Scientist: The surface this minibinder covers spans strands, a loop and a helix of a VOC domain-containing protein from Alphaproteobacteria.

The target sequence is MAKPTMIFVNLPVSNLAHATAFYEAIGATKNAQFSDHTASCMVISDTIHVMLLTHDKFREFTPKKIADTKTTSEVLICLSADSRDAVDGYVAKATGAGGSADPSPRQDYGFMYGRSFEDPDGHIWEVMWMDVEAAMKAQSAAATA

The starting binder is GEELFGVLRPMRNGYTRFIFPYRDKDGVIRTAIIDVAVKGKTNQQVKAEAIRLWREYVKRVEQ

Folding the sequences together gives this model.
Amino acid sequence: MAKPTMIFVNLPVSNLAHATAFYEAIGATKNAQFSDHTASCMVISDTIHVMLLTHDKFREFTPKKIADTKTTSEVLICLSADSRDAVDGYVAKATGAGGSADPSPRQDYGFMYGRSFEDPDGHIWEVMWMDVEAAMKAQSAAATA
Amino acid sequence: GEELFGVLRPMRNGYTRFIFPYRDKDGVIRTAIIDVAVKGKTNQQVKAEAIRLWREYVKRVEQ
Repeated sequence: MAKPTMIFVNLPVSNLAHATAFYEAIGATKNAQFSDHTASCMVISDTIHVMLLTHDKFREFTPKKIADTKTTSEVLICLSADSRDAVDGYVAKATGAGGSADPSPRQDYGFMYGRSFEDPDGHIWEVMWMDVEAAMKAQSAAATA
Repeated sequence: GEELFGVLRPMRNGYTRFIFPYRDKDGVIRTAIIDVAVKGKTNQQVKAEAIRLWREYVKRVEQ
């Protein structure tokens, strides 16, 4: 059975150049072929894409109002990360590029570690690492009496 | 490849949601959703309770 293999997330942004620089700073690559003065196609990975859109361009695609993400939350978007250091790296890069750290409390349970950040428009991203081997061993271990 | 992955969802009500992957008896990847009260507990206590509930969940759904 074939399942979806890619996600494309469209985000309205108040300043396209600023948002583009932010997403580059956290490690995304701009795909110039699918970008112009109204839109930046940001490649987070081969399967995860974010299209940053000016508000006017975003309104071309929906009859609904654009949410004010400085004061409201519509979605939380979670990325996997390869290590605890990678999780911290995302947050450090975000804060160094005009975002904000830790809108949600940090979570650290040893075998799982998670943090979050906001982009300049207030969109919340979460980043999570799991030690899969340790977690599976912990799950499968027999409980004592 | 085919990676098992879990998610933590801290909640404003004093719980943290653990979203754990597991393989059922037929090899299909499923998820277990486990909510653990965190107030007044150390991270190690929360982890231990999450794992205990996760084991119980998998055991119950595999009967």

How do they meet?

Colleague: The binder's strands and helix surround the target's loop at Tyr109 and Phe111. Its first strand also reaches the target's Met112, Glu126 and Met128, while its helix meets the target's helix around Met136 and Gln139. Every residue numbered above 63 is the target's, and every edit is the binder's. All structures and rankings here come from prediction, not measurement.

Scientist: With that start as the baseline, what do p.Arg9Lys and p.Ile51Arg do?

Colleague: Predicted binding is reduced. Arg9, on the first strand, forms a salt bridge with Glu126, and Ile51, on the helix, lies against Phe111 and Ala138. The variant has no reliable placement, so I can only infer that charge suits that nonpolar patch poorly.

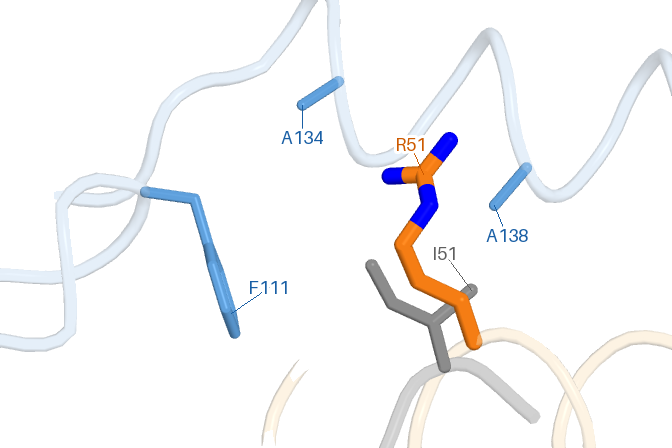
The p.Ile51Arg edit, with the old side chain gray, the new one orange, and target Phe111, Ala134 and Ala138 blue. In every panel, a dashed line is a polar contact in that particular model; the description keeps to bonds found in a majority of the models.

Scientist: What about p.Val38Pro with p.Ile51Val?

Colleague: This variant ranks worse, and its pose is uncertain. Val38 only grazes Tyr109, but proline could distort its loop, while valine at 51 would offer Phe111 less surface.

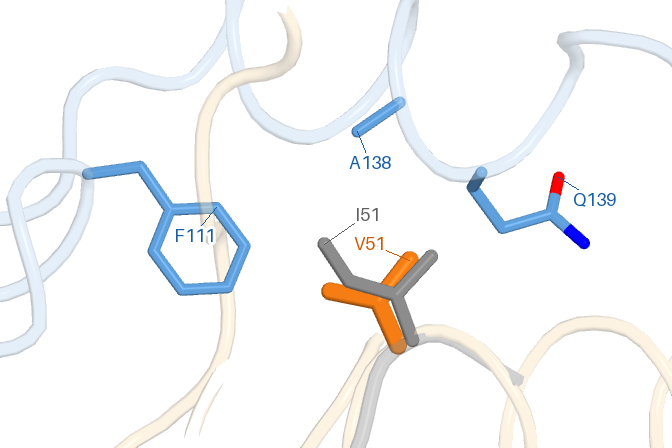
The p.Ile51Val edit, overlaid on the baseline pose, with target Phe111, Ala138 and Gln139.

Scientist: And p.Val38Ile with p.Val46Glu?

Colleague: They are predicted to diminish binding. No dependable pose emerges, but Val46 on the helix rests against Tyr109 in the baseline, and a carboxylate is probably a poor partner for that ring.

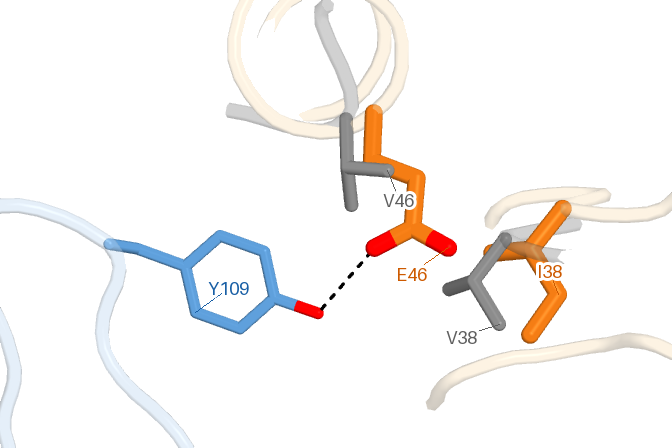
The p.Val46Glu and p.Val38Ile edits with target Tyr109.

Scientist: How do p.Glu3Leu and p.Lys47Leu fare?

Colleague: Predicted binding is greatly improved, and this becomes the baseline. Glu3, in the binder's opening loop, has no lasting contact, whereas Leu3 meets Val132 and Met136. On the helix, Leu47 keeps lysine's contacts with Tyr109 and Phe111 and adds Met112. Both edits replace a charge with hydrocarbon beside nonpolar target residues, which plausibly explains the gain, though neither can be credited alone.

The binder also shifts. Val7 reaches Cys78, Phe18 reaches Met112 and Thr16 hydrogen-bonds to Tyr109, while Leu4 leaves Met136 and Phe20 leaves Phe111 and Met112.

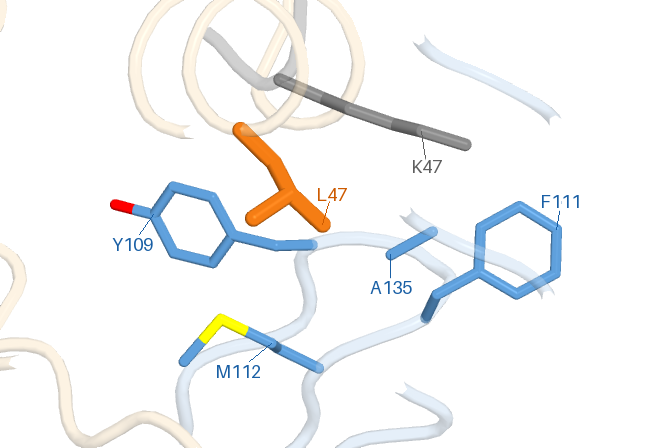
The p.Lys47Leu edit with target Tyr109, Phe111, Met112 and Ala135.

Scientist: What comes of p.Leu3Tyr and p.Phe18Met?

Colleague: They are expected to reduce affinity. Tyr3 trades Val132 for Met130 and Ala135. On the second strand, Met18 trades Tyr109 for Phe111, and Thr16's hydrogen bond moves from Tyr109 to Gln107. A looser hold on Tyr109 may be the cost.

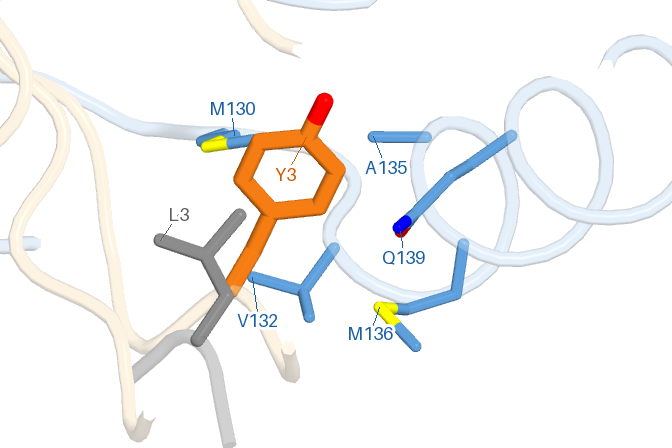
The p.Leu3Tyr edit with target Met130, Val132, Ala135 and Met136.

Scientist: And p.Pro10Val with p.Phe18Leu?

Colleague: That pair ranks worse. Pro10, on the first strand, sits against Gln107, which valine merely brushes. Leu18 keeps Met112 but loses Tyr109, suggesting that phenylalanine's broad ring spans the two better.

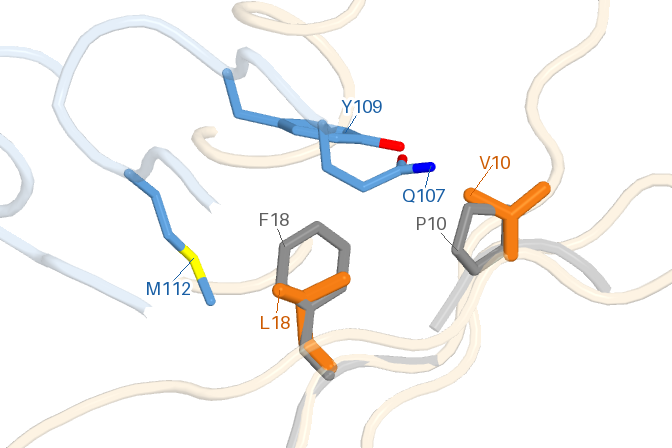
The p.Phe18Leu and p.Pro10Val edits with target Gln107, Tyr109 and Met112.

Scientist: What about p.Leu8Ile and p.Arg52Val?

Colleague: Predicted binding is reduced. Position 8, on the first strand, still touches Gln107, Tyr109, Met112 and Met128, and helix position 52 still touches Gln139. Elsewhere, Leu47 loses Phe111 and Arg55 loses its hydrogen bond to the Met136 backbone, so the helix may sit less well.

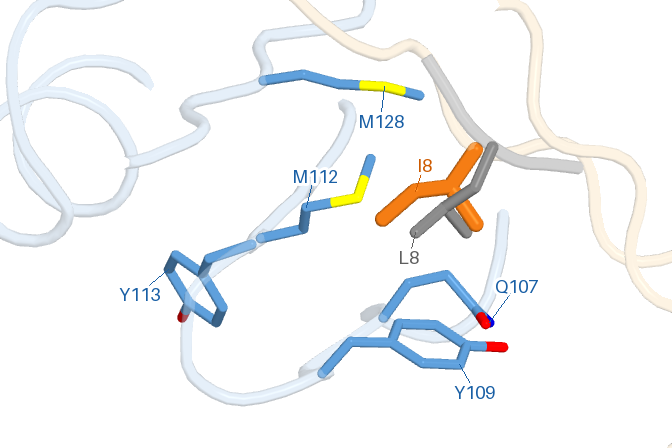
The p.Leu8Ile edit with target Gln107, Tyr109, Met112 and Met128.

Scientist: Suppose the edits are p.Phe18Tyr and p.Ile51Leu?

Colleague: The variant ranks far worse. Tyr18 retains Tyr109 and Met112, and Leu51 adds Met136 to Ala135 and Gln139. However, Thr16's bond to Tyr109 disappears, as does Leu47's contact with Phe111. The added hydroxyl or the altered branching might disturb neighboring side chains.

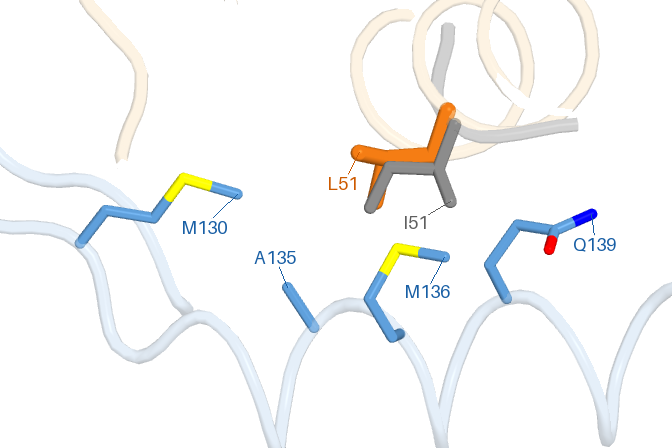
The p.Ile51Leu edit with target Met130, Ala135, Met136 and Gln139.

Scientist: And p.Ile51Leu with p.Arg9His instead?

Colleague: This is predicted to diminish binding. The salt bridge to Glu126 becomes a hydrogen bond from the shorter, mostly neutral histidine. Leu51 again gains Met136 while Leu47 loses Phe111, so either edit could contribute.

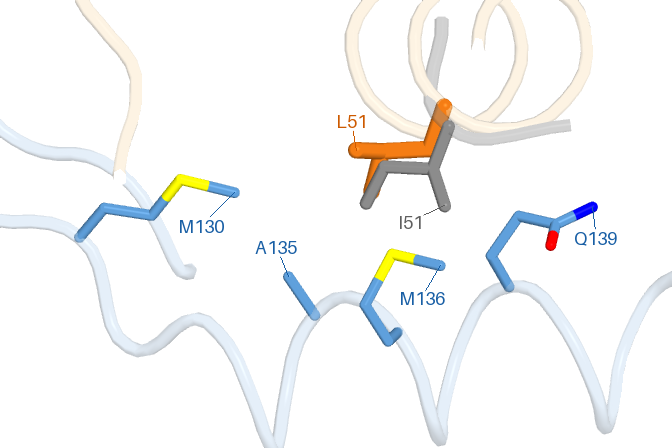
The p.Ile51Leu edit beside target Met130, Ala135, Met136 and Gln139.

Scientist: What do p.Arg9Ile and p.Arg55Glu do?

Colleague: Expected affinity is reduced. Ile9 cannot pair with Glu126. Arg55, on the helix, hydrogen-bonds to Gln139, Ser140 and the Met136 backbone, whereas Glu55 just leans on Met136. Losing polar links at both sites is the likely cause.

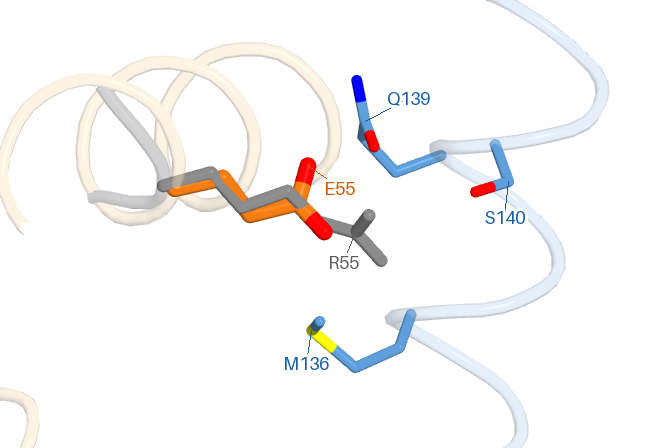
The p.Arg55Glu edit with target Met136, Gln139 and Ser140.

Scientist: How about p.Phe5Leu with p.Arg52Glu?

Colleague: Predicted binding is sharply reduced, and the binder cannot be placed with confidence. In the baseline, Phe5 extends from the opening loop across Ser80, Met128, Trp129 and Met130. Leucine may be too small for that patch, though the charge reversal beside Gln139 could also matter.

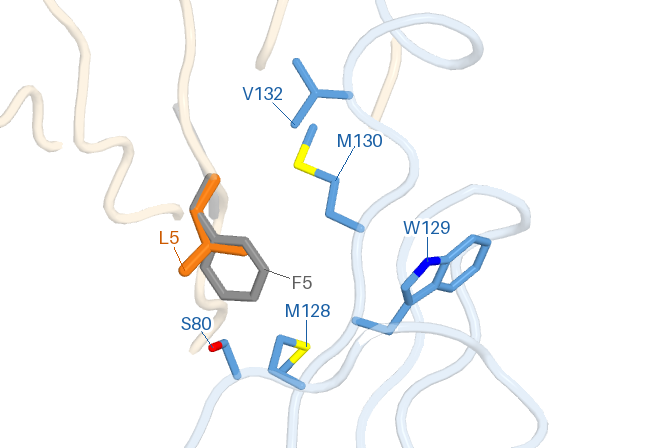
The p.Phe5Leu edit with target Ser80, Met128, Trp129 and Met130.

Scientist: And p.Leu8Ala with p.Leu47Phe?

Colleague: They rank worse. Ala8 makes a backbone hydrogen bond with Gln107 but no longer reaches Met128. Phe47 gains Met130 and Ala135 while giving up Phe111, and Val46 leaves Tyr109. Extra bulk at one site apparently fails to offset less at the other.

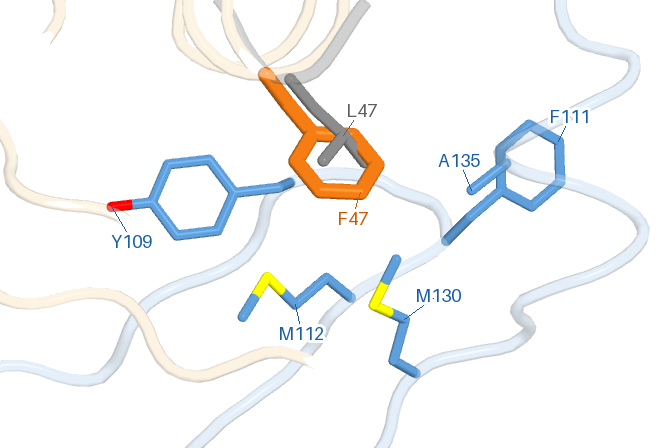
The p.Leu47Phe edit with target Tyr109, Phe111, Met112, Met130 and Ala135.

Scientist: What about p.Val7Ile and p.Val46Ile?

Colleague: Predicted binding is essentially unchanged, so the baseline stays. Ile7, on the first strand, still meets Cys78, and Ile46 still meets Tyr109. Both sites seem to tolerate an extra carbon without finding new partners.

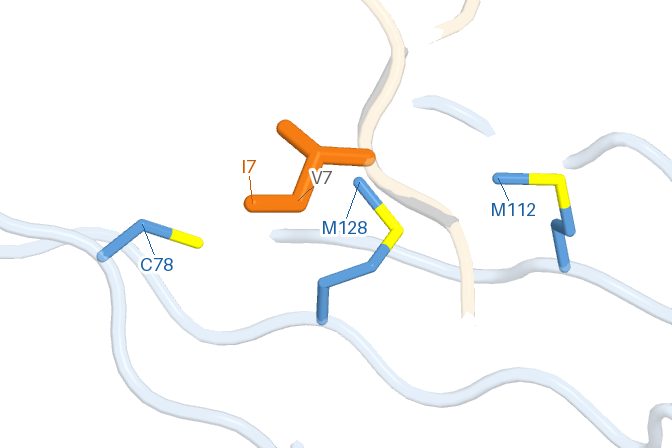
The p.Val7Ile edit with target Cys78, Met112 and Met128.

Scientist: How do p.Leu47Val and p.Arg55Met fare?

Colleague: They are expected to reduce affinity substantially. The shorter Val47 misses Phe111, and Met55 touches Met136 with none of arginine's hydrogen bonds. The binder's helix probably loses its grip at two points.

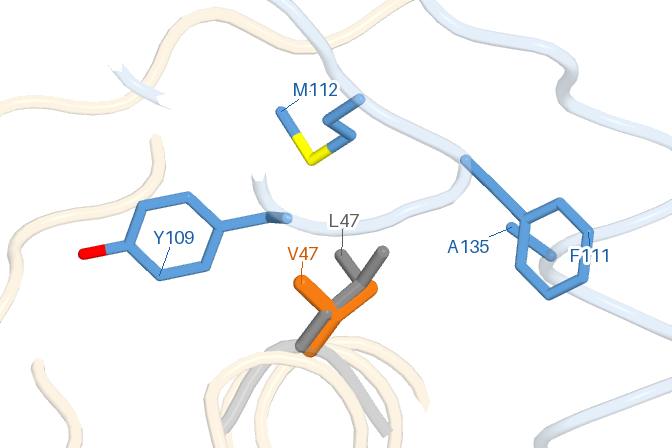
The p.Leu47Val edit with target Tyr109, Phe111, Met112 and Ala135.

Scientist: And p.Leu8His with p.Ile51Thr?

Colleague: That variant ranks far worse. His8 keeps leucine's partners and Thr51 adds Ala138, though Ala48 loses Gln139 and Arg55 loses its bond to the Met136 backbone. Both edits put polar groups against largely nonpolar surface, where shedding water is presumably costly.

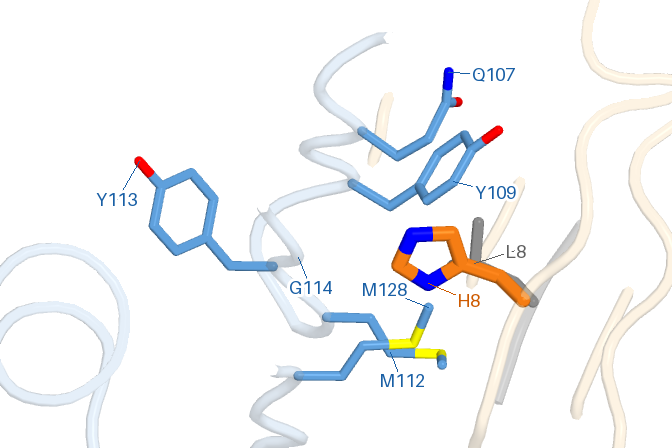
The p.Leu8His edit with target Gln107, Tyr109, Met112 and Met128.

Scientist: What comes of p.Phe20Met and p.Arg55His?

Colleague: They are predicted to diminish binding greatly. On the second strand, Met20 loses phenylalanine's contact with Met130. His55 rests on Met136 but appears too short to reproduce arginine's hydrogen bonds.

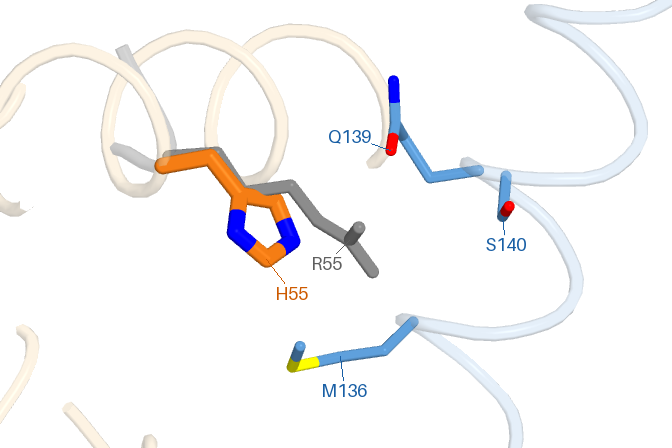
The p.Arg55His edit with target Met136, Gln139 and Ser140.

Scientist: What about p.Ala48Leu with p.Leu53Gln?

Colleague: These helix edits are expected to enhance affinity, and both enter the baseline. Ala48 touches only Gln139, while the longer leucine also covers Ala138. The binder's Gln44 picks up Phe111, although Phe20 slips from Met130. Position 53 has no persistent target contact either way, so added packing is a plausible explanation, but the edits are not separated.

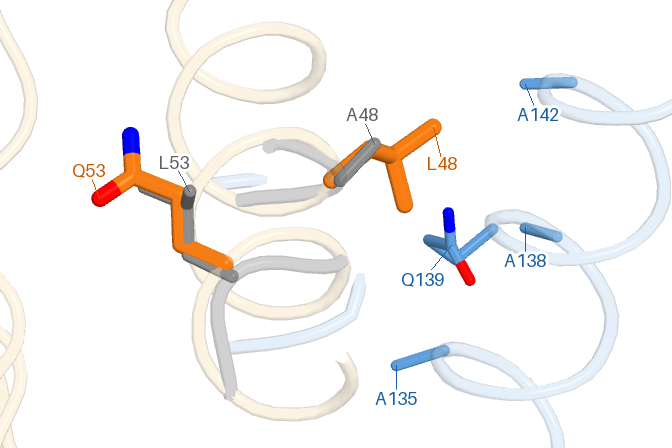
The p.Ala48Leu and p.Leu53Gln edits with target Ala135, Ala138, Gln139 and Ala142.

Scientist: And p.Leu3Met with p.Phe20Leu?

Colleague: Against the new baseline, predicted binding is reduced. Met3 adds Met130 to Val132 and Met136, and Leu20 gives up only a glancing touch on Met130. Those contacts explain little, though Gln44's departure from Phe111 may count.

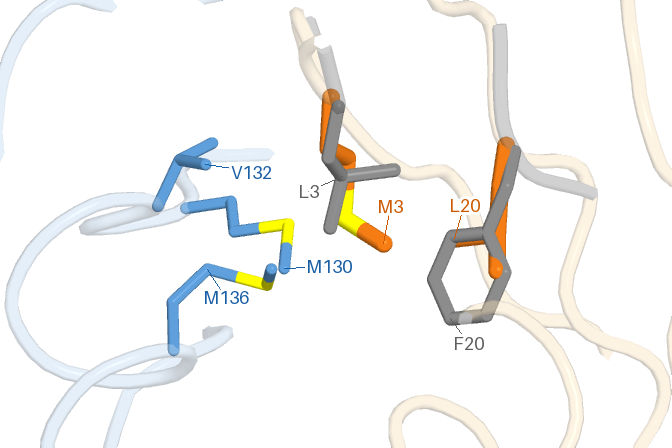
The p.Leu3Met and p.Phe20Leu edits with target Met130, Val132 and Met136.

Scientist: What do p.Leu8Ile and p.Asn43Ile do?

Colleague: Together they rank far worse. Ile8 keeps the same partners. Ile43, on the helix, still meets Tyr109 but cannot make asparagine's hydrogen bond to the Asp108 backbone, and both Gln44 and Leu47 lose Phe111. That bond may help seat the helix, although the other Ile8 variant also loses Leu47's contact with Phe111.

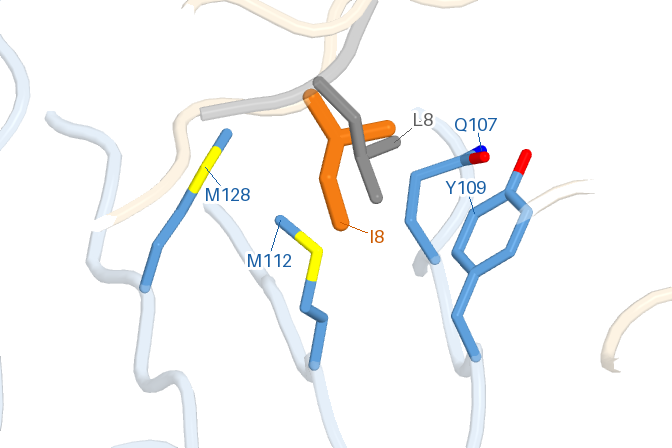
The p.Leu8Ile edit beside target Gln107, Tyr109, Met112 and Met128.

Scientist: Which design ranks best overall?

Colleague: The one carrying p.Glu3Leu, p.Lys47Leu, p.Ala48Leu and p.Leu53Gln. It ranks far better than the start, and its interface is confidently predicted.

Its sequence is GELLFGVLRPMRNGYTRFIFPYRDKDGVIRTAIIDVAVKGKTNQQVLLEAIRQWREYVKRVEQ

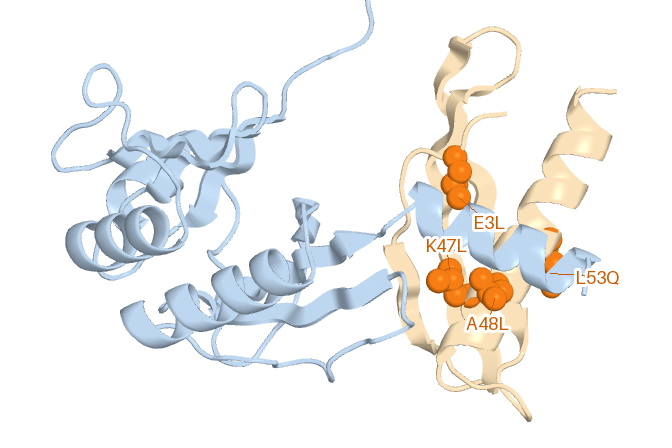
The whole final complex, with the target pale blue, the binder pale orange, and side chains that differ from the start as orange spheres.

Scientist: So what does this target want from a binder?

Colleague: The predictions favor closely fitted nonpolar side chains, though paired edits make each position's preference an inference. On the binder, Leu8, Phe18 and Leu47 gather around the target's Tyr109 and Met112, with Leu47 also reaching Phe111. Aromatic Phe5 covers the strand around Met128, while Leu3, Leu48 and Ile51 meet the target's helix. Valine or isoleucine serves at 7 and 46.

Around that packing, they favor Arg9 for the charge of Glu126, Asn43 for the Asp108 backbone, and Arg55 as a long hydrogen-bond donor to Met136, Gln139 and Ser140. They argue against removing those links, putting polar or charged groups at 8, 46 or 51, or replacing the rings at 5 and 18. Shape seems to matter too, since variants that swap leucine and isoleucine at 8 or 51 all rank worse.